A tryptophan on a helix, with phenylalanine, leucine and methionine close by, is the landmark of this site on a cupin domain-containing protein from Polyangia. The site also takes in strands bearing glutamates and several loops, and the binder is a nanobody (VHH).

Target sequence, possibly one domain of the protein: MTTDTKHLSAFTLARTYVHLSNLGGASAVDVDEHFWETLMQRDDLLEGRLLGLFHLEQDSDHCEMHPAGDEILILLSGAIDVVFHEADGDRVAQLRDFQTCIVPQGVWHRVRVQAPSQLIFITPGKGTETRPPSEDAA

Starting nanobody: QLQLVESGGGLVQAGGSMRLSCAASGSISGYVYGWHRQAPGKQRELVAAIYRESTGYDDSVKGRFTISRDNTKNTVYLQMNSLKVEDTAVYYCARLHPKFGYATYWGQGTQVTVSS

Structure prediction before any mutation:
């Protein structure tokens, strides 16, 4: 199966990401045996943004921060909290069906899952950092 | 907080086989796991990854190494066959970022030494 032939046909986000280039292009990337090898080999997939669908049943076990741009999180179903860790305290965005938040560039955040959820992410990958969620809270 | 503990490393003769295990302190279901290695004088490199039914391998190990998982035991495995001296390295288990493959948690590493 080739990722380049999906432009004029339907495909499922259950096993496919979409790469959104900085030049306005979009291409499907199968999440298959080749995906992880491809991700390591294709620096261009880190440029722009990656769009995908996660099924979430438990809280994230890490915080993350995206230095290359804003992230969009769209909840299709379920319930999650997006927790933003800012210098003067935490902020929380509660998402329900079809609610959306924008995670600003450079802002550390994590996800708490209140009910099994289907979440679309649109995320700039380059330079993404992670840390444990309770490192500073102890 | 997630802990990853590798086991199964040691000394093996070239052409031999070895299986590494990575026990996670929590559920591994729904997460991406990988094995990295760091040979003397080299940078740490991802050699195998697994997410759901999807696996991937570096070209240097393809056909010889197999990554697998047992969700009921919260354990990730690396079966290494037809070992070569150049496979000598410290092998690390890692949980990887599901979008971009950066490691979010690392194990302590286990030494694999392949003698000629």
């Amino acid at each position: 199966m080739t990722t380049d032939t999906k432009h004029l046909s339907a495909f499922t986000l259950a096993r496919t990401y979409v790469h959104l280039s900085n030049l306005g292009g979009a291409s499907a990337v199968d999440v298959d045996e080749h995906f992880w090898e491809t991700l390591m080999q294709r620096d261009d997939l880190l440029e722009g943004r990656l769009l995908g669908l996660f099924h979430l049943e438990q809280d994230s076990d890490h915080c993350e921060m995206h230095p290359a741009g804003d992230e969009i999180l769209i909840l299709l179903s379920g319930a999650i909290d997006v927790v933003f860790h800012e210098a003067d305290g935490d902020r929380v965005a509660q998402l329900r069906d079809f609610q959306t938040c924008i995670v600003p560039q450079g802002v550390w955040h994590r996800v708490r899952v209140q009910a099994p959820s289907q979440l679309i992410f649109i995320t700039p990958g380059k330079g993404t950092e992670t840390r444990p969620p309770s490192e500073d809270a102890a | 907080q997630l802990q990853l503990v590798e086991s199964g490393g040691g000394l093996v003769q070239a052409g031999g086989s070895m299986r590494l295990s990575c026990a996670a302190s929590g559920s591994i279901s729904g997460y991406v796991y990988g094995w990295h290695r760091q040979a003397p004088g080299k940078q740490r490199e991802l050699v195998a990854a697994i997410y759901r039914e999807s696996t991937g391998y570096d070209d240097s190990v393809k056909g010889r190494f197999t990554i697998s998982r047992d969700n009921t035991k919260n354990t990730v495995y690396l079966q290494m066959n037809s070992l070569k001296v150049e496979d000598t390295a410290v092998y690390y288990c890692a949980r990887l970022h599901p979008k971009f493959g950066y490691a979010t948690y690392w194990g302590q590493g286990t030494q694999v030494t392949v003698s000629s």

All structures here are predicted, and every gain or loss in binding is a model's estimate, with nothing measured. Residues are numbered sequentially along each chain, without an antibody numbering scheme. Each mutant is made from, and compared with, the running best, which at first is the starting nanobody.

What does F100→L do in the binder's CDR3?

Result: The mutant ranks worse and is dropped. F100 nestles against target L46, L50, T123 and G125, whereas the leucine mutant cannot be placed reliably. Leucine is also hydrophobic, so this patch probably prefers the larger, flatter ring.

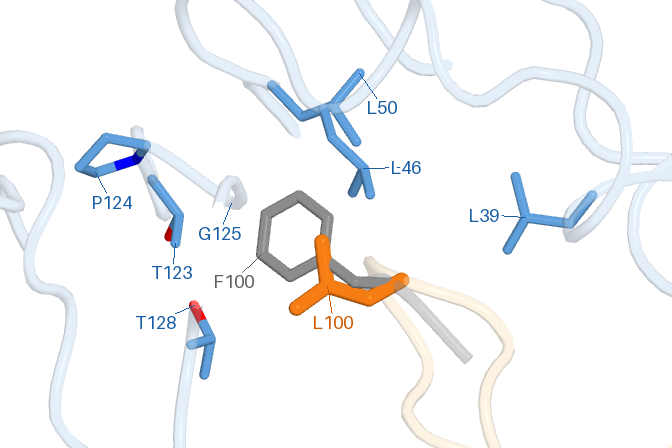
F100→L near target L46, L50, T123 and G125, with the old side chain in gray, the new one in orange and target residues in blue. These views use one predicted model apiece and draw its polar contacts as dashes; only those that persist from model to model count as bonds in the text.

How does Y102→I, two residues along CDR3, compare?

Result: It ranks about the same, and tyrosine stays. Y102 hydrogen-bonds to the backbone of target G127 and rests on T128. The isoleucine mutant's position on the target is uncertain, so contacts cannot explain the tie.

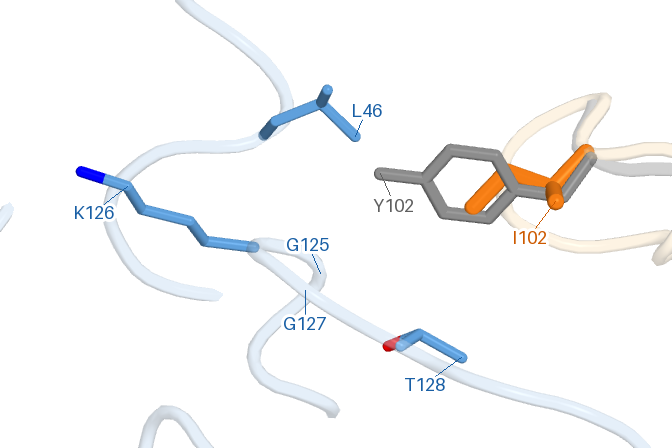
Y102→I beside target G125, K126, G127 and T128.

What happens when T104→R puts a positive charge in CDR3?

Result: The calculation disfavors it, and it is set aside. T104 lies against target H62 and T130, but no dependable binding geometry emerges with arginine. A long, charged side chain may be hard to accommodate here.

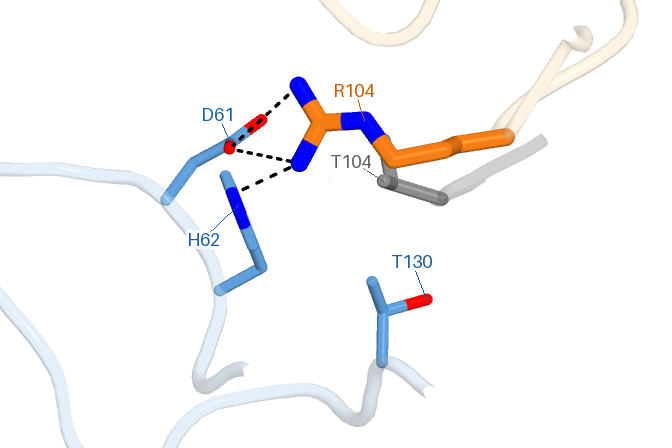
T104→R with target D61, H62 and T130.

What comes of adding a side chain to CDR3 with G101→L?

Result: The mutant scores level with the running best and is not kept. G101 only grazes target W36 and L39. Leucine packs against both and against M40, and the backbone of binder A103 gains a hydrogen bond to target T130. Extra contacts need not improve predicted binding.

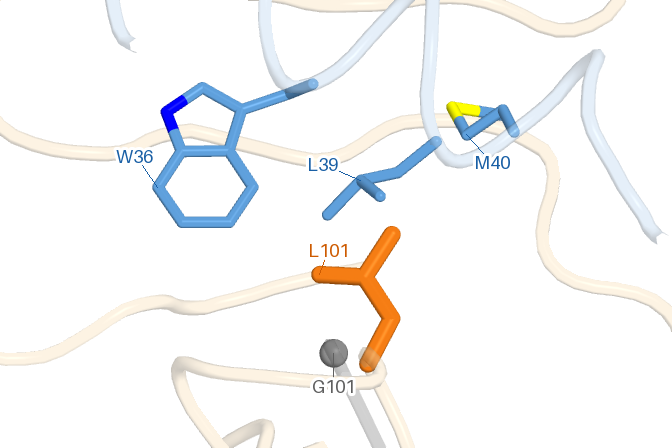
G101→L next to target W36, L39 and M40.

How does T104→V, which trades a CDR3 hydroxyl for a methyl, fare?

Result: The prediction is essentially unchanged, so threonine remains. Valine keeps the contact with target T130 and loses the one with H62. Taken with the arginine mutant, this suggests that compactness matters more here than the hydroxyl.

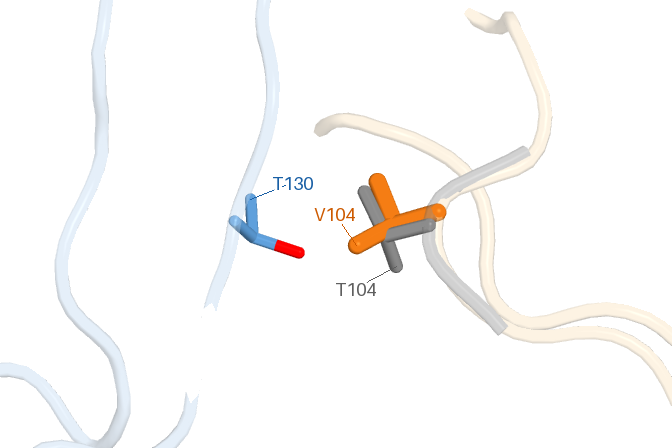
T104→V at target T130, with the old binder superimposed on the new pose.

What is the effect of Y51→K in CDR2?

Result: The mutant comes out ahead in the prediction and becomes the running best. Y51 leans on target W36, while K51 lies against F35, and the whole binder shifts. Binder A49 and S54 now also meet target F35, and framework L46 of the binder reaches W36. In exchange, binder V32 leaves W36, and S54 loses its hydrogen bond to the backbone of target E33. The gain may owe as much to this new seating on the helix as to lysine itself.

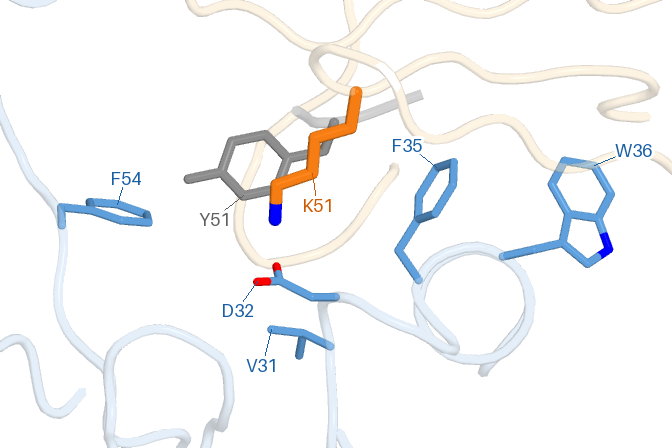
Y51→K among target V31, D32, F35 and W36.

With K51 in place, what does G101→F do in CDR3?

Result: It is superior by the score and is carried forward. Where glycine scarcely reaches target L39, the ring contacts F35, L39 and M40. Binder K51 also gains packing and a backbone hydrogen bond at target V31, plus a salt bridge to D32, while binder K99 loses a hydrogen bond to target T123. The ring plausibly fills a hydrophobic gap beside the helix. Leucine was tried before the binder shifted, so its tie could reflect either the side chain or the pose.

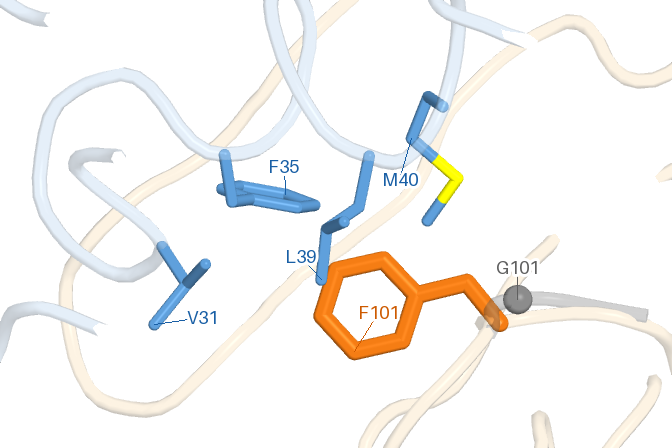
G101→F with target V31, F35, L39 and M40.

How does a larger ring in CDR2, Y57→W, rank?

Result: It ranks far worse and is discarded. Y57 hydrogen-bonds through its backbone to target W36, and the tryptophan mutant has no trustworthy placement. A backbone bond does not itself require tyrosine, so the contacts leave this large drop unexplained.

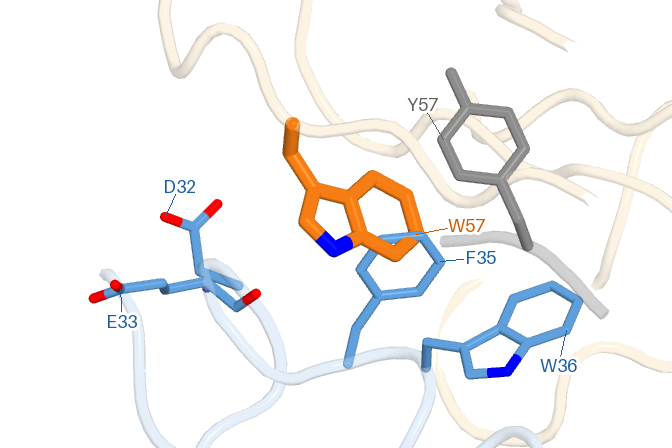
Y57→W near target D32, E33, F35 and W36, with the mutant overlaid on the earlier pose.

What about G56→I, next door in CDR2?

Result: This mutant scores far below the running best, and glycine stays. G56 only brushes target F35 and W36, and with isoleucine the model settles on no convincing complex. A branched side chain may crowd the helix or prevent a backbone shape that glycine allows.

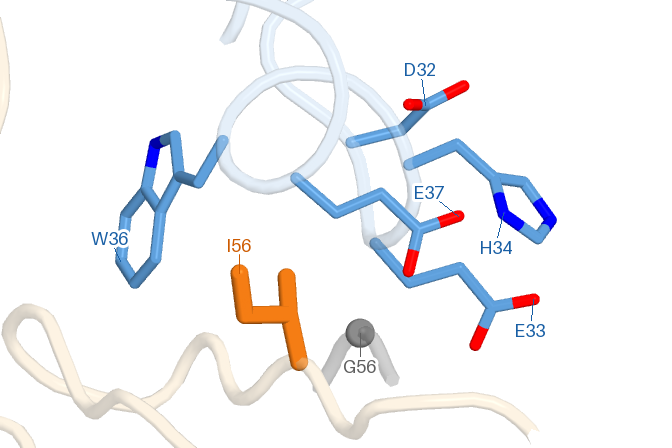
G56→I beside target D32, E33, H34, W36 and E37.

What follows from swapping one positive residue for another in CDR3, K99→R?

Result: The calculation has no real preference, and lysine is retained. Both side chains form salt bridges with target E64 and E71 and lie along F54, F121 and T123. Arginine adds contact with target Y17 and a hydrogen bond to T123, and binder Y31 meets target D61. However, binder P98 loses its backbone hydrogen bond to Y17, and binder K51 loses its packing on target V31 and its salt bridge to D32. These changes appear to cancel.

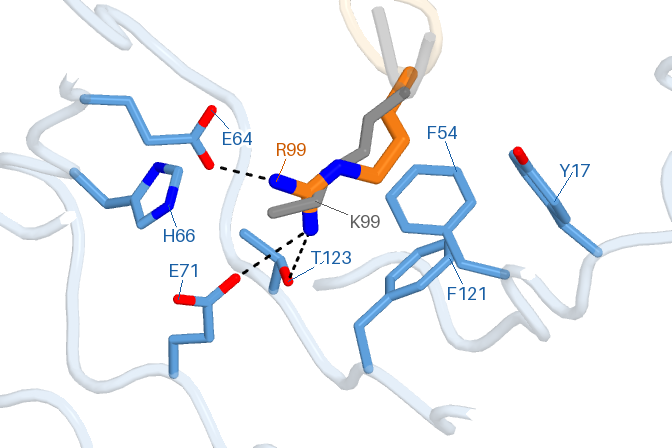
K99→R among target Y17, F54, E64, E71, F121 and T123.

How does T104→V in CDR3 fare now that K51 and F101 are present?

Result: Again it ranks about the same and is not adopted. Threonine now touches just target T130, while valine touches H62 as well. Neither losing H62 earlier nor gaining it here moves the ranking, so that contact seems to count for little.

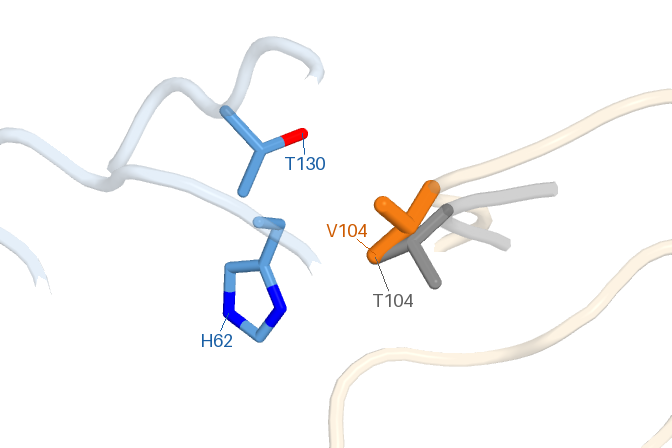
T104→V with target H62 and T130.

What happens when S54→G removes a CDR2 side chain?

Result: The mutant is strongly disfavored by the calculation, so serine stays. S54 hydrogen-bonds to the backbone of target D32 and sits against E33 and F35, whereas glycine keeps only a faint touch on F35. Binder K51 stops packing on target V31, and binder R52 loses its salt bridge to D32, though it also escapes the like charge of target R15. New contacts from binder E53 to target D32 and from binder K99 to target T123 do not compensate. Serine probably anchors this part of CDR2.

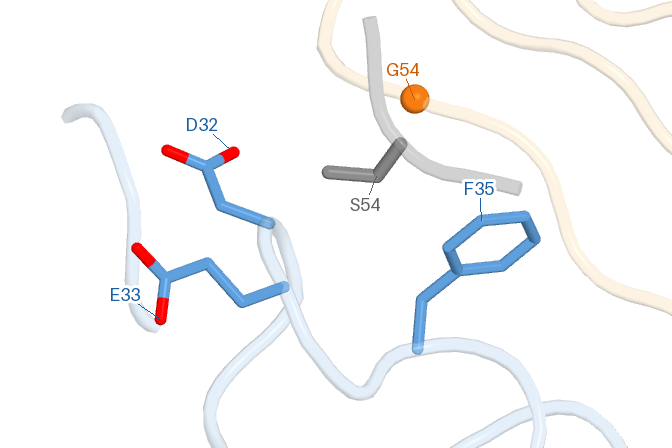
S54→G next to target D32, E33 and F35.

How does a charged residue in CDR2, Y57→R, compare?

Result: It comes out far behind in the prediction and is dropped. The running best has Y57's backbone hydrogen bond to target W36, while the mutant cannot be docked with confidence. Since tryptophan fares similarly, tyrosine may support the local shape in a way neither replacement does.

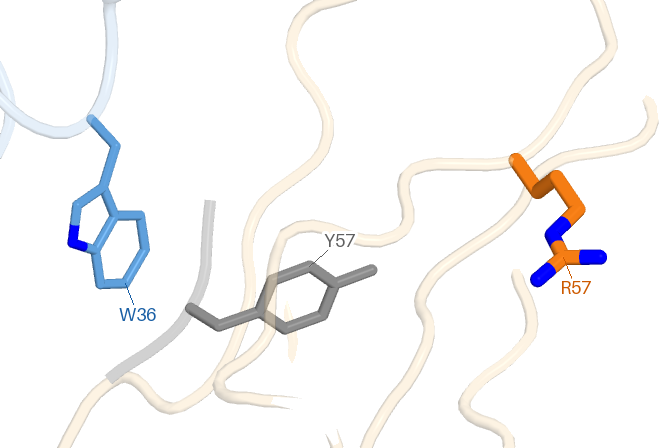
Y57→R near target W36, with the mutant overlaid on the earlier pose.

What does D58→W do in CDR2?

Result: It is far inferior by the score, and aspartate remains. D58 hardly meets target W36, while tryptophan packs against W36 and M40. Binder Y31, K99 and F101 also gain contacts, with target D61, T123 and W36 respectively. Yet binder A49 comes off target F35, and binder K51 loses both its packing and its hydrogen bond at target V31. The bulky ring may win its own contacts by unseating the rest of CDR2.

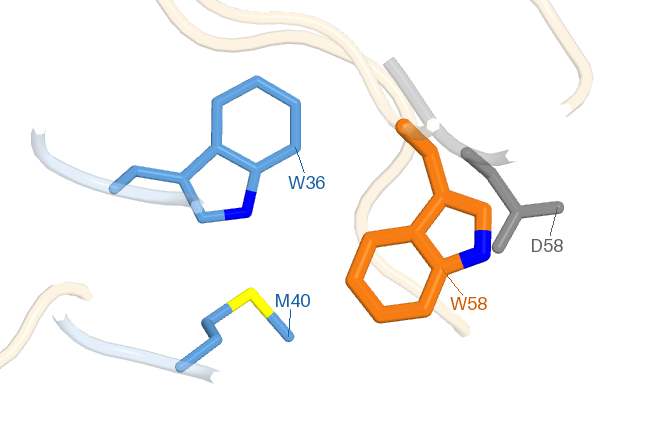
D58→W beside target W36 and M40.

What is the effect of removing a CDR3 hydroxyl with Y102→F?

Result: The mutant scores above the running best and replaces it. In this background Y102 rests on target T128 without its original hydrogen bond to G127, and phenylalanine spans T128 and T130. Binder L46 gains contact with target L39, and binder K99 regains its hydrogen bond to T123. Binder R52 moves clear of target R15, while binder K51 loses its salt bridge to target D32 and binder F101 leaves target F35. An unpaired hydroxyl may be costly to bury, although these rearrangements could also contribute.

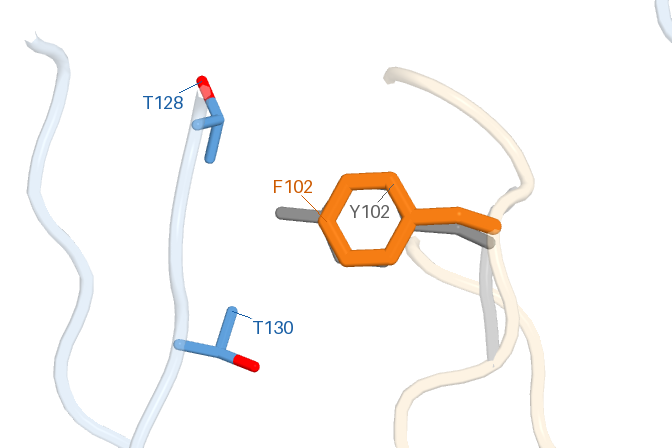
Y102→F with target T128 and T130.

The overall best design carries Y51→K, G101→F and Y102→F. It ranks far better than the start, and its interface is predicted with moderate confidence.

Final nanobody: QLQLVESGGGLVQAGGSMRLSCAASGSISGYVYGWHRQAPGKQRELVAAIKRESTGYDDSVKGRFTISRDNTKNTVYLQMNSLKVEDTAVYYCARLHPKFFFATYWGQGTQVTVSS

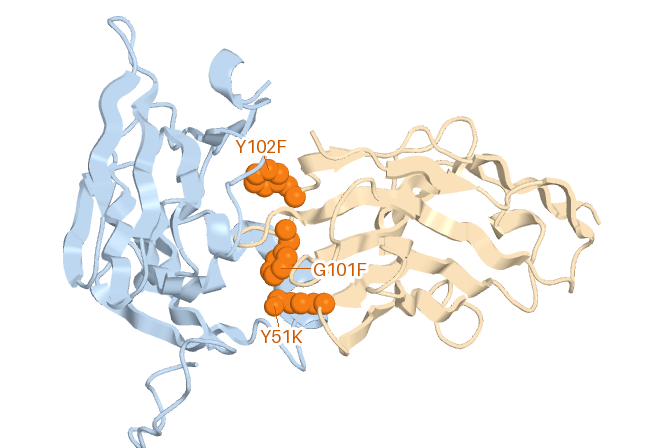
The final complex, with the target in pale blue, the binder in pale orange and the side chains from Y51→K, G101→F and Y102→F as orange spheres.

For this target, the predictions favor a run of phenylalanines in CDR3. In the final model, binder F100 covers target L46, L50, T123 and G125; binder F101 covers target V31, T38, L39 and L45; and binder F102 lies on target T128 and T130. They also support a long positive side chain, lysine or arginine, at binder position 99 near target E71, and a compact threonine or valine at 104. Binder R95 and H97 pair with target D61 and E64, though neither position is varied here.

In CDR2, the predictions favor K51 against target V31 and F35, serine at 54 bonding to the target D32 backbone, and keeping G56, Y57 and D58. They disfavor added bulk at binder positions 56 and 58, tryptophan or arginine at 57, glycine at 54, leucine at 100 and arginine at 104. Extra packing on the target helix appears worthwhile only when CDR2 stays seated.